The target is the C1q domain of human Otolin-1.

Target sequence: ARVPRSAFSAGLSKPFPPPNIPIKFEKILYNDQGNYSPVTGKFNCSIPGTYVFSYHITVRGRPARISLVAQNKKQFKSRETLYGQEIDQASLLVILKLSAGDQVWLEVSKDWNGVYVSAEDDSIFTGFLLYPEETS

Starting binder sequence: SPEKDREEGEMVVSQLRWMIEESKENGFISKRELLKALRVVLNFIKDEEAKKIIRELIKEVEQ

Structure prediction before any mutation:
């Protein structure tokens, strides 16, 4: 039987995203089902179910305060200060149950926007459906 | 219920196999992130048959 698919992976194209709006990951690595929007920076859930979301973010030049936002609230937060270091990484992997129409994205807070990218350093946001919600 | 757990496990294994194979084609998830995801899913899933399969998938990815 056909198993529904929903997955994306996208990379950052410009460092130091503006705060308090979705970070736009414009370098599409995978988005075949079209659920991630590089224009809005949001994943849009079309298949209700249980999802994995992950990010791997290069932090450089400034500290970073990163929030994963789902269902219009900041579900998970992480902070990197670059204390004594030129470069660091922030990562998170979470499992979330989503309903159709739910959106998921990343934000940075205030001027703690040290989310970085270069030819040698990637910052990636990834998500995929683990299993769909049962339908009757 | 055990029946529900088995059904969910089968779907999860199918999704993980697809994701692993798709990533070989286009690299949308790194090996490190893939292993992290597999290990988290292994702890999340309840079905023992699915757990055995996921452990084997982890070994395959690690090679």
């Amino acid at each position: 039987a056909r198993v529904p698919r929903s997955a994306f992976s996208a990379g950052l194209s410009k460092p130091f995203p503006p705060p308090n709006i979705p970070i736009k990951f414009e370098k599409i690595l995978y988005n075949d089902q079209g659920n991630y929007s590089p224009v809005t920076g949001k994943f849009n859930c079309s298949i209700p179910g249980t999802y994995v979301f992950s990010y791997h973010i290069t932090v450089r030049g400034r500290p970073a305060r990163i929030s994963l936002v789902a269902q219009n609230k900041k579900q998970f937060k992480s902070r990197e200060t670059l204390y004594g270091q030129e470069i660091d990484q922030a990562s998170l992997l979470v499992i979330l149950k989503l309903s159709a129409g739910d959106q998921v994205w990343l934000e940075v807070s205030k001027d703690w926007n040290g989310v970085y990218v270069s030819a040698e350093d990637d910052s990636i946001f990834t998500g995929f459906l683990l299993y769909p919600e049962e339908t009757s | 219920s055990p029946e529900k757990d088995r059904e969910e496990g089968e779907m999860v294994v199918s999704q993980l196999r697809w994701m692993i194979e798709e990533s070989k084609e286009n690299g949308f998830i790194s090996k490190r992130e893939l292993l992290k995801a597999l290990r988290v899913v292994l702890n999340f899933i309840k079905d023992e048959e699915a757990k055995k399969i996921i452990r084997e998938l982890i070994k395959e990815v690690e090679q």

All structures here are predictions, and whether a mutation strengthens, weakens or preserves binding is computed, not measured.

## Design 1: S14D, Q15N, F44Y

The starting binder is our first reference. In its helix 1, S14 grazes target V3 and R5, while Q15 hydrogen-bonds to target R5 and the backbone of P4 and L129. In helix 2, F44 lies against target T50, I95, L130 and Y131.

The triple mutant ranks far lower and is set aside. It cannot be placed reliably on the target, so its contacts offer no explanation.

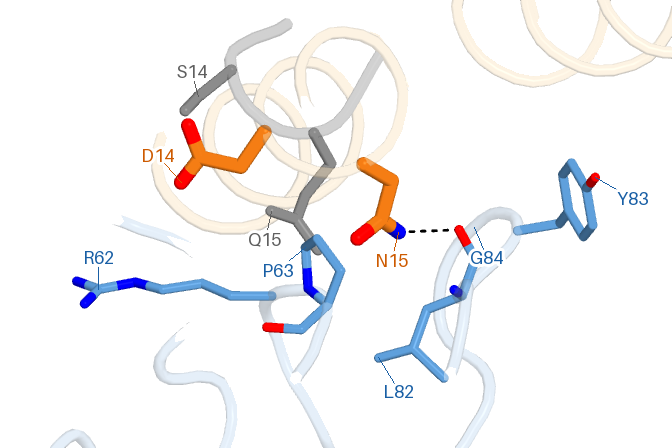
Q15N and S14D near target R62, P63 and Y83, with the old binder laid onto the new pose, old side chains gray, new ones orange and target residues blue. Only one of the repeated predictions is pictured each time, with dashes for its possible hydrogen bonds; the text goes by what most predictions agree on, which may be fewer bonds.

## Design 2: V40M, V41F

Two helix 2 valines become larger. V40 rests on target L93 and I95, and V41 on target L130.

This pair ranks far below the reference, with no dependable binding mode. The larger side chains may hold the helix off the target's strands, though either mutation could be responsible.

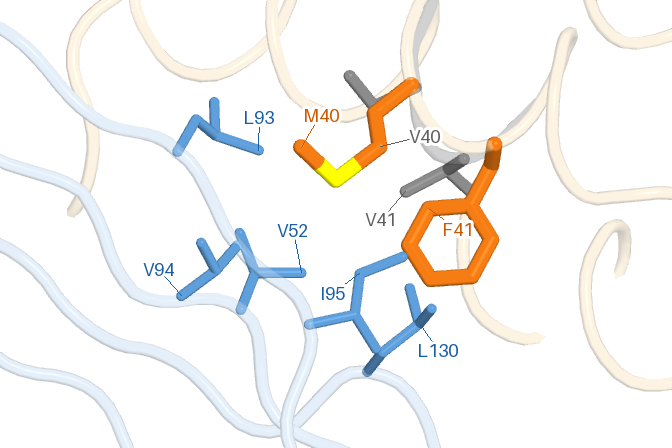
V40M and V41F with target V52, L93, I95 and L130.

## Design 3: E7R, V12A, Q15N

All three mutations are in helix 1. E7 sits near the like-charged target E134, V12 contacts target L130 and Y131, and Q15 hydrogen-bonds to the target's R5 and backbone.

The design ranks far higher and becomes the reference. R7 forms a salt bridge with target E134, A12 still touches L130, and N15 hydrogen-bonds to R5 and the L130 backbone. Binder S14 and L16 also gain contacts. Repulsion turned into attraction and a more closely seated helix are plausible reasons, but the credit cannot be divided.

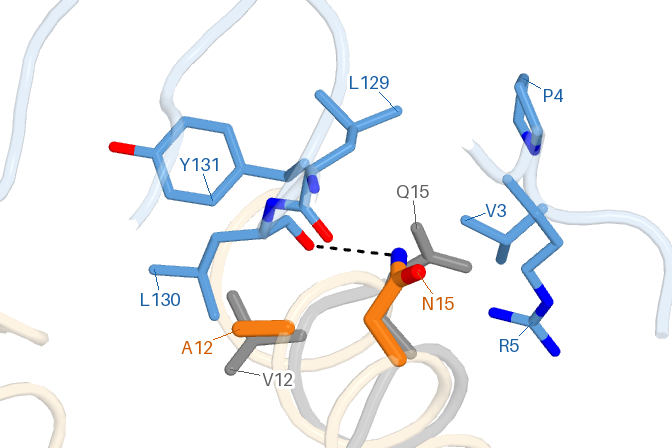
Q15N and V12A with target R5, L129, L130 and Y131.

## Design 4: M11S, E22D, F44Y

In helix 1, M11 nestles against target V3, Y131 and P132, and E22 just reaches target Y30. In helix 2, F44 covers target T50, I95 and Y131.

Together the mutations rank far lower, and the binder's placement becomes uncertain. Losing methionine's nonpolar surface is a reasonable suspect, though it is not tested alone.

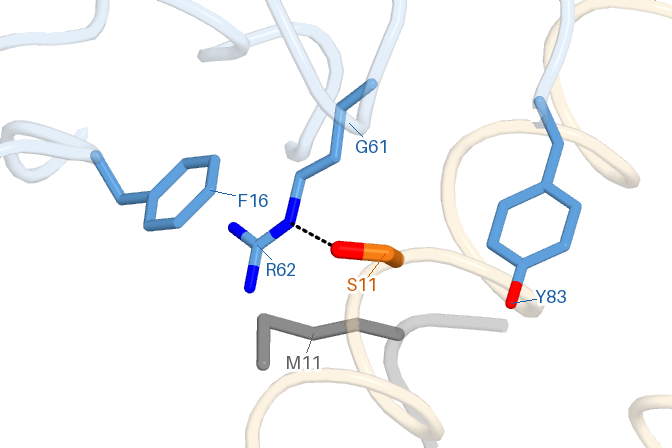
M11S near target F16, R62 and Y83, with the old binder laid onto the new pose.

## Design 5: M11W, I29N

Tryptophan replaces binder M11 beside target V3, Y131 and P132. In the binder's loop, asparagine replaces I29, which skims target T126.

This design probably ranks lower, and the reference stays. W11 reaches further, to target R2 and P4, but binder F28 loses its backbone hydrogen bond to S9 and its contact with Y30. A loosened loop might outweigh the added surface.

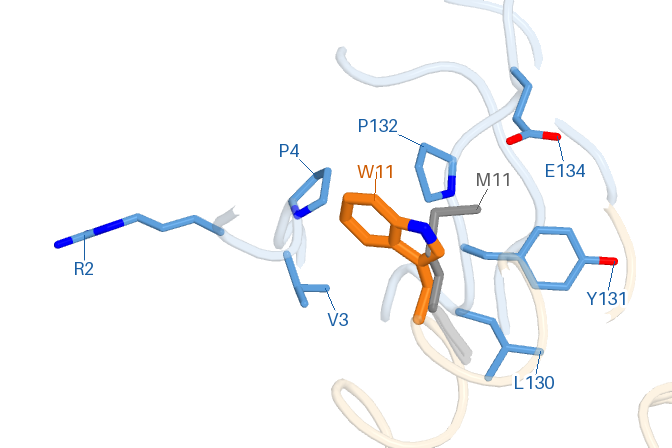
M11W with target R2, V3, P4, Y131 and P132.

## Design 6: E33T

E33, in helix 2, hydrogen-bonds to target S54 and leans on target H56.

Threonine ranks higher and is carried forward. It makes only glancing contact with target S54 and L93, so the contacts do not explain the gain. Perhaps stripping water from the glutamate's charge costs more than its hydrogen bond repays.

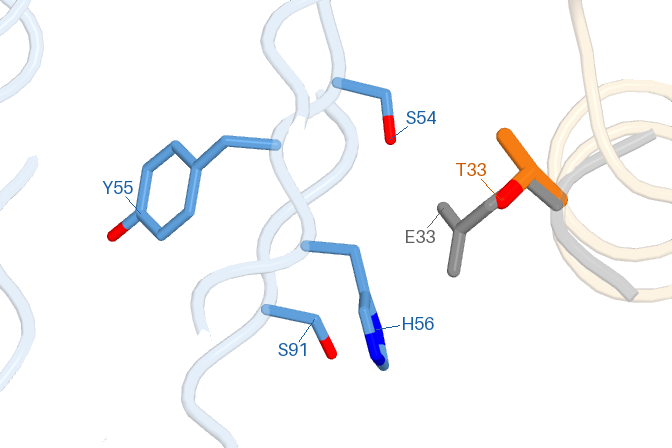
E33T with target S54, H56 and S91.

## Design 7: S14T, F28I

Binder S14 touches target V3 and hydrogen-bonds to R5. Loop residue F28 lies over target S9, L29 and Y30, with a backbone hydrogen bond to S9.

The ranking is essentially unchanged, and neither mutation is kept. T14 loses the bonds to target R5, while I28 preserves the backbone bond and the contacts with target L29 and Y30. Another hydrophobic residue can apparently stand in for the ring here.

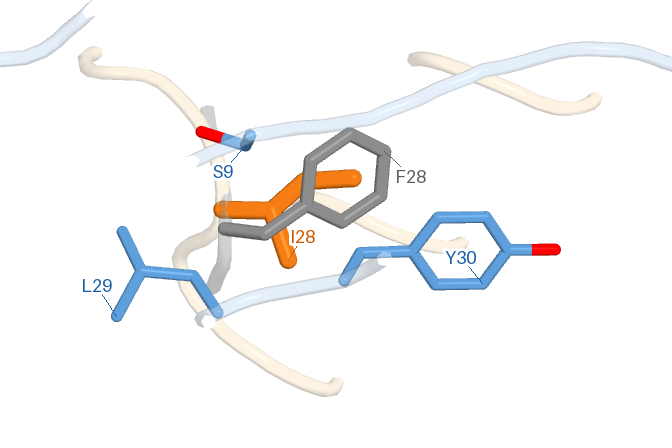
F28I with target S9, L29 and Y30.

## Design 8: K4E, F44Y

K4, early in helix 1, is in marginal contact with target E134. Binder F44 sits on target T50, I95 and Y131.

This design ties with the reference, which stays. Y44 covers the same patch, suggesting that tyrosine alone does not explain designs 1 and 4. Binder E4 brings a like charge near target E134 at no evident cost, perhaps because the helix end is exposed to water.

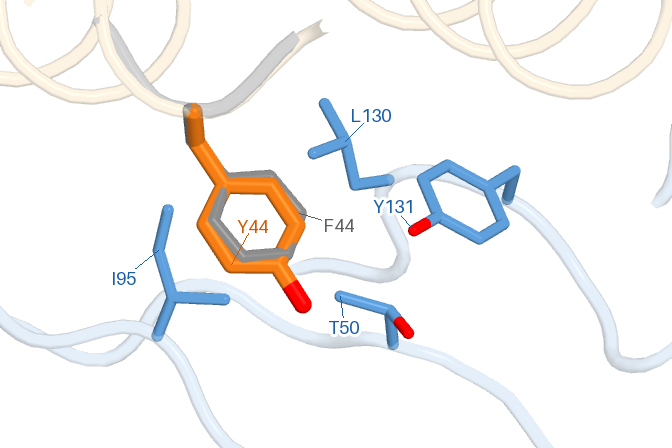
F44Y with target T50, I95, L130 and Y131.

## Design 9: E8I

E8, in helix 1, rests against target Y131.

Isoleucine ranks about the same and is not adopted. It touches the same ring, while binder S14 and N15 lose their hydrogen bonds to target R5. Extra hydrophobicity seems to bring no net benefit here.

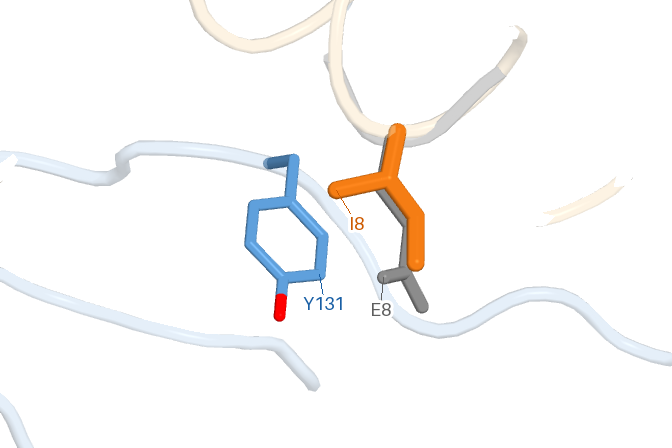
E8I with target Y131.

## Design 10: S14W

The binder's small S14, which contacts target V3 and hydrogen-bonds to R5, becomes tryptophan.

The result ranks lower. W14 touches target R2 and V3, but the bonds to R5 disappear, and binder N15 loses its R5 bond and its packing against L130. The bulky ring may disturb how this part of helix 1 sits.

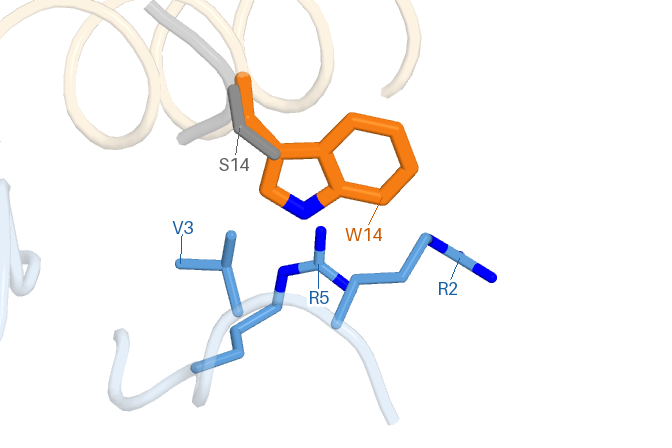
S14W with target R2, V3 and R5.

## Design 11: W18K, I29Q

W18, in helix 1, spans target R5, A7 and Y30. Loop residue I29 only brushes target T126.

With both mutations, the binder ranks lower. Q29 lies closer against target T126, but K18 retains only R5. The likely cost is the loss of aromatic cover over target A7 and Y30, although the glutamine may contribute.

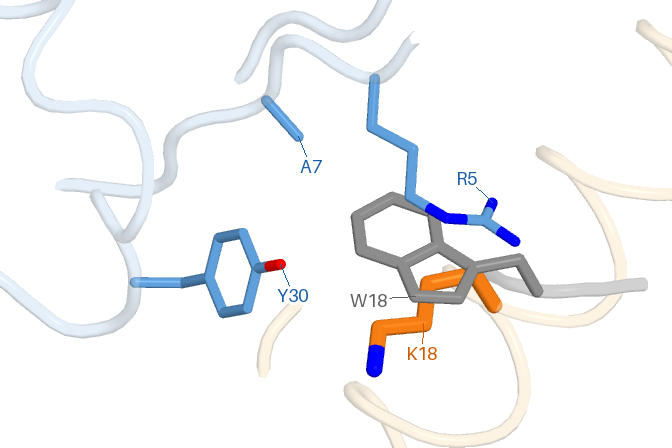
W18K with target R5, A7 and Y30.

## Design 12: E8W

Binder E8, next to target Y131, is now replaced by tryptophan.

It ranks below the reference. W8 still meets target Y131 without gaining another partner, and contacts shift elsewhere, with binder K36 trading target L93 for a hydrogen bond to S91. Since isoleucine is tolerated, size seems a likelier problem than loss of charge.

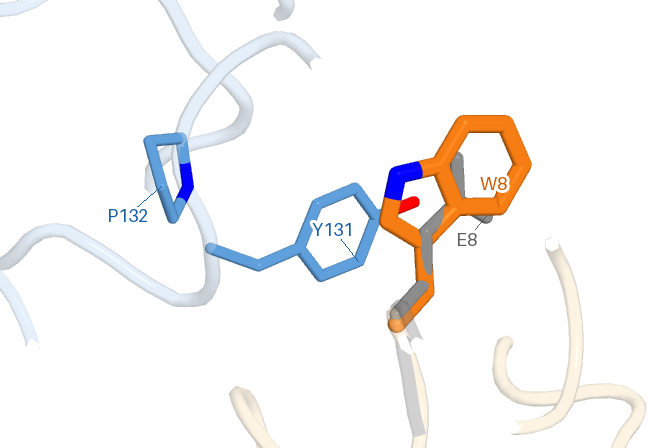
E8W with target Y131 and P132.

## Design 13: I29L

Loop residue I29, lightly touching target T126, is exchanged for its isomer.

The ranking holds level, so the reference stays. Leucine settles against target T126, and binder F28 spreads onto target A7, F8 and T126. Those gains may be offset as F28 leaves target L29 and binder S14 loses its bonds to R5.

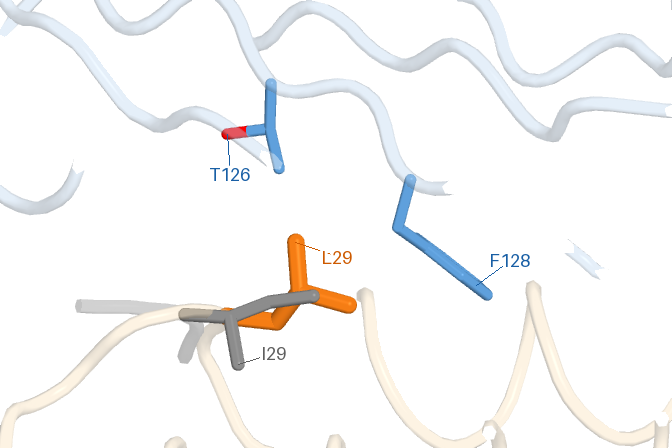
I29L with target T126 and F128.

## Design 14: R7E, A12V

Two helix 1 positions return to their starting residues. R7 pairs with target E134, and A12 contacts target L130.

The design ranks far lower. E7 again faces a like charge, and V12 touches target L130 and Y131, while binder M11 and S14 lose contact with V3. A new salt bridge from binder K4 to E134 is not enough to compensate. N15 is still present, so position 7, position 12 or both matter, plausibly through charge and close fit respectively.

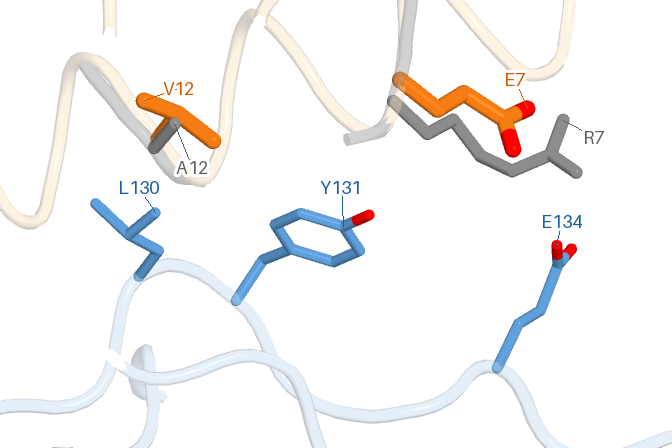
A12V and R7E with target L130, Y131 and E134.

## Design 15: M19V, I29M

M19, in helix 1, lies on target F128, and loop residue I29 sits at the edge of target T126.

The pair ranks slightly higher and becomes the reference. V19 keeps the F128 contact, M29 reaches both T126 and F128, and binder F28 extends onto target A7, F8 and T126. Binder S14 and N15 give up their hydrogen bonds to target R5. The shorter valine may leave room for methionine and let the loop fit more snugly.

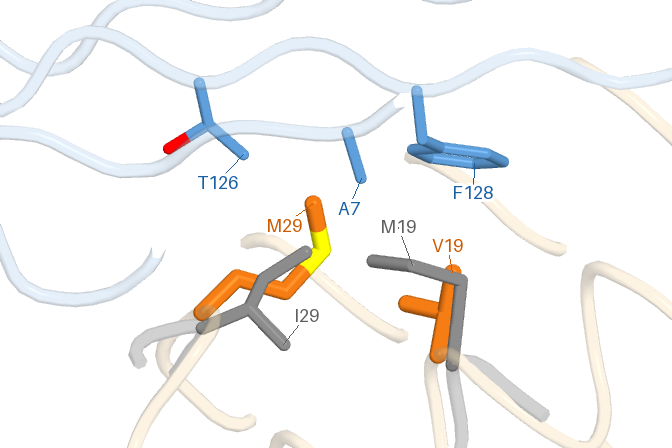
M19V and I29M with target A7, T126 and F128.

## Design 16: E8V, M29L

Binder E8 contacts target Y131, and M29 bridges target T126 and F128.

There is no appreciable change in rank, and the reference is retained. V8 keeps the Y131 contact, while the new leucine touches T126 but not F128. Methionine's extra reach therefore appears dispensable.

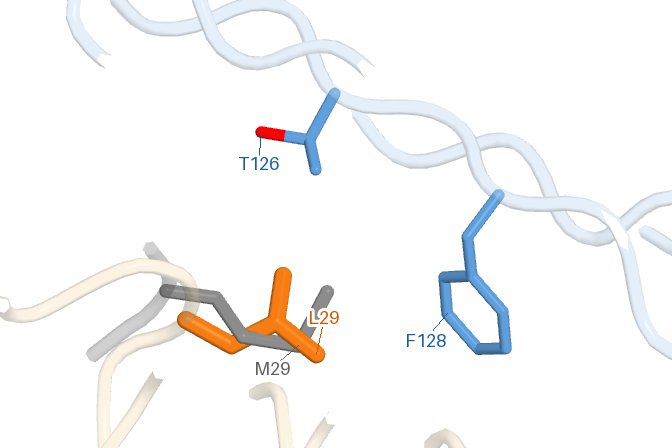
M29L with target T126 and F128.

## Design 17: E8G, W18I, F28M

Binder E8 touches target Y131, and W18 covers target R5, A7 and Y30. In the loop, F28 spreads across target A7, F8, S9, Y30, T126 and F128.

This combination ranks lower. G8 hardly reaches Y131, I18 keeps only R5, and M28 holds its backbone hydrogen bond but loses target A7, F8 and F128. Reduced nonpolar cover is the likely cause, and glycine may also destabilize the helix.

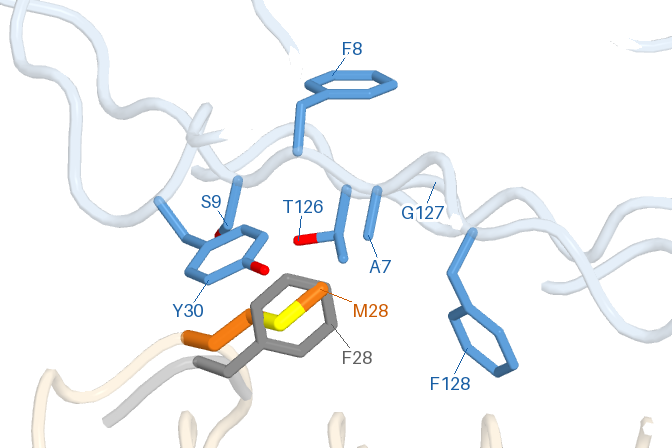
F28M with target A7, F8, S9, Y30, T126 and F128.

## Design 18: A12M, S14W, F28H

Binder A12 sits against target L130, S14 against target V3, and F28 on the patch around target S9 and Y30.

The design falls far below the reference, and no trustworthy placement emerges. S14W already ranks lower alone. Crowding at position 12 and a more polar ring at 28 could add to the penalty.

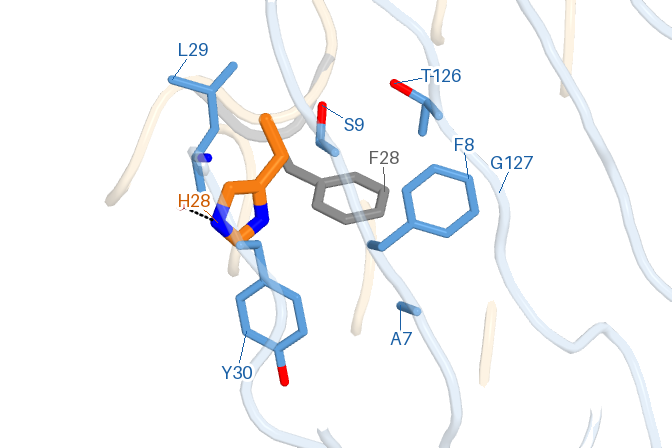
F28H with target A7, F8, S9, Y30 and T126.

## Design 19: E8I

Binder E8, still against target Y131, becomes isoleucine again, now alongside V19 and M29.

The two designs rank about equally, and glutamate stays. I8 maintains the Y131 contact, while binder M11 slips off target P4. Either side chain appears adequate beside the tyrosine.

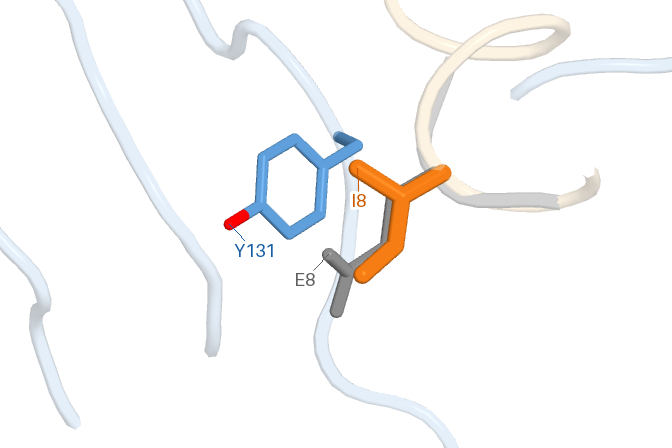
E8I beside target Y131.

## What the predictions favor

The best design overall is design 15, which ranks far higher than the start and has a confidently predicted interface. It carries E7R, V12A, Q15N, M19V, I29M and E33T.

Final binder sequence: SPEKDRREGEMAVSNLRWVIEESKENGFMSKRTLLKALRVVLNFIKDEEAKKIIRELIKEVEQ

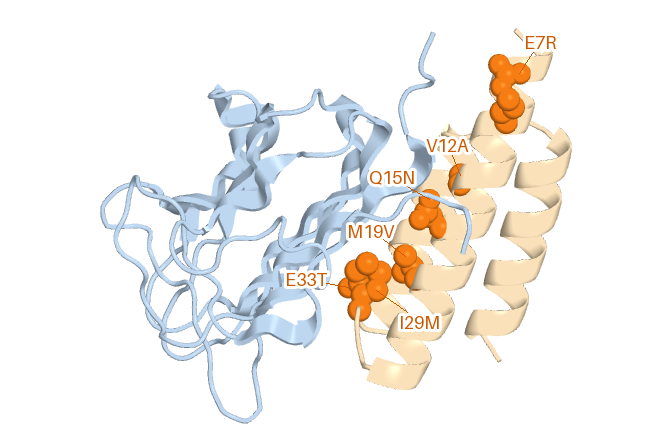
The whole final complex, with the target pale blue, the binder pale orange and side chains that differ from the start as orange spheres.

The predictions favor close-fitting nonpolar cover over the target's strands. From helix 1, M11 meets target Y131 and P132, A12, L16 and V19 line target L130 and F128, and aromatic W18 spans target R5, A7 and Y30. From helix 2, compact V40 and V41 cover target L93, I95 and L130, and phenylalanine or tyrosine at 44 covers T50, I95 and Y131. The loop does well with hydrophobic residues at 28 and 29, lying over target Y30, T126 and F128.

Around this core, the favored combination is a positive residue at binder position 7, facing target E134, with a small one at 12. Binder N15 hydrogen-bonds to the target backbone, and threonine is preferred to glutamate at 33. Position 8 accepts glutamate or a modest aliphatic side chain.

The predictions argue against tryptophan at binder position 8 or 14, and against glutamate at 7 paired with valine at 12. Enlarging 40 and 41 together is also disfavored. Giving up the large nonpolar side chains at 11 and 18 looks costly too, although that evidence comes only from combined mutations.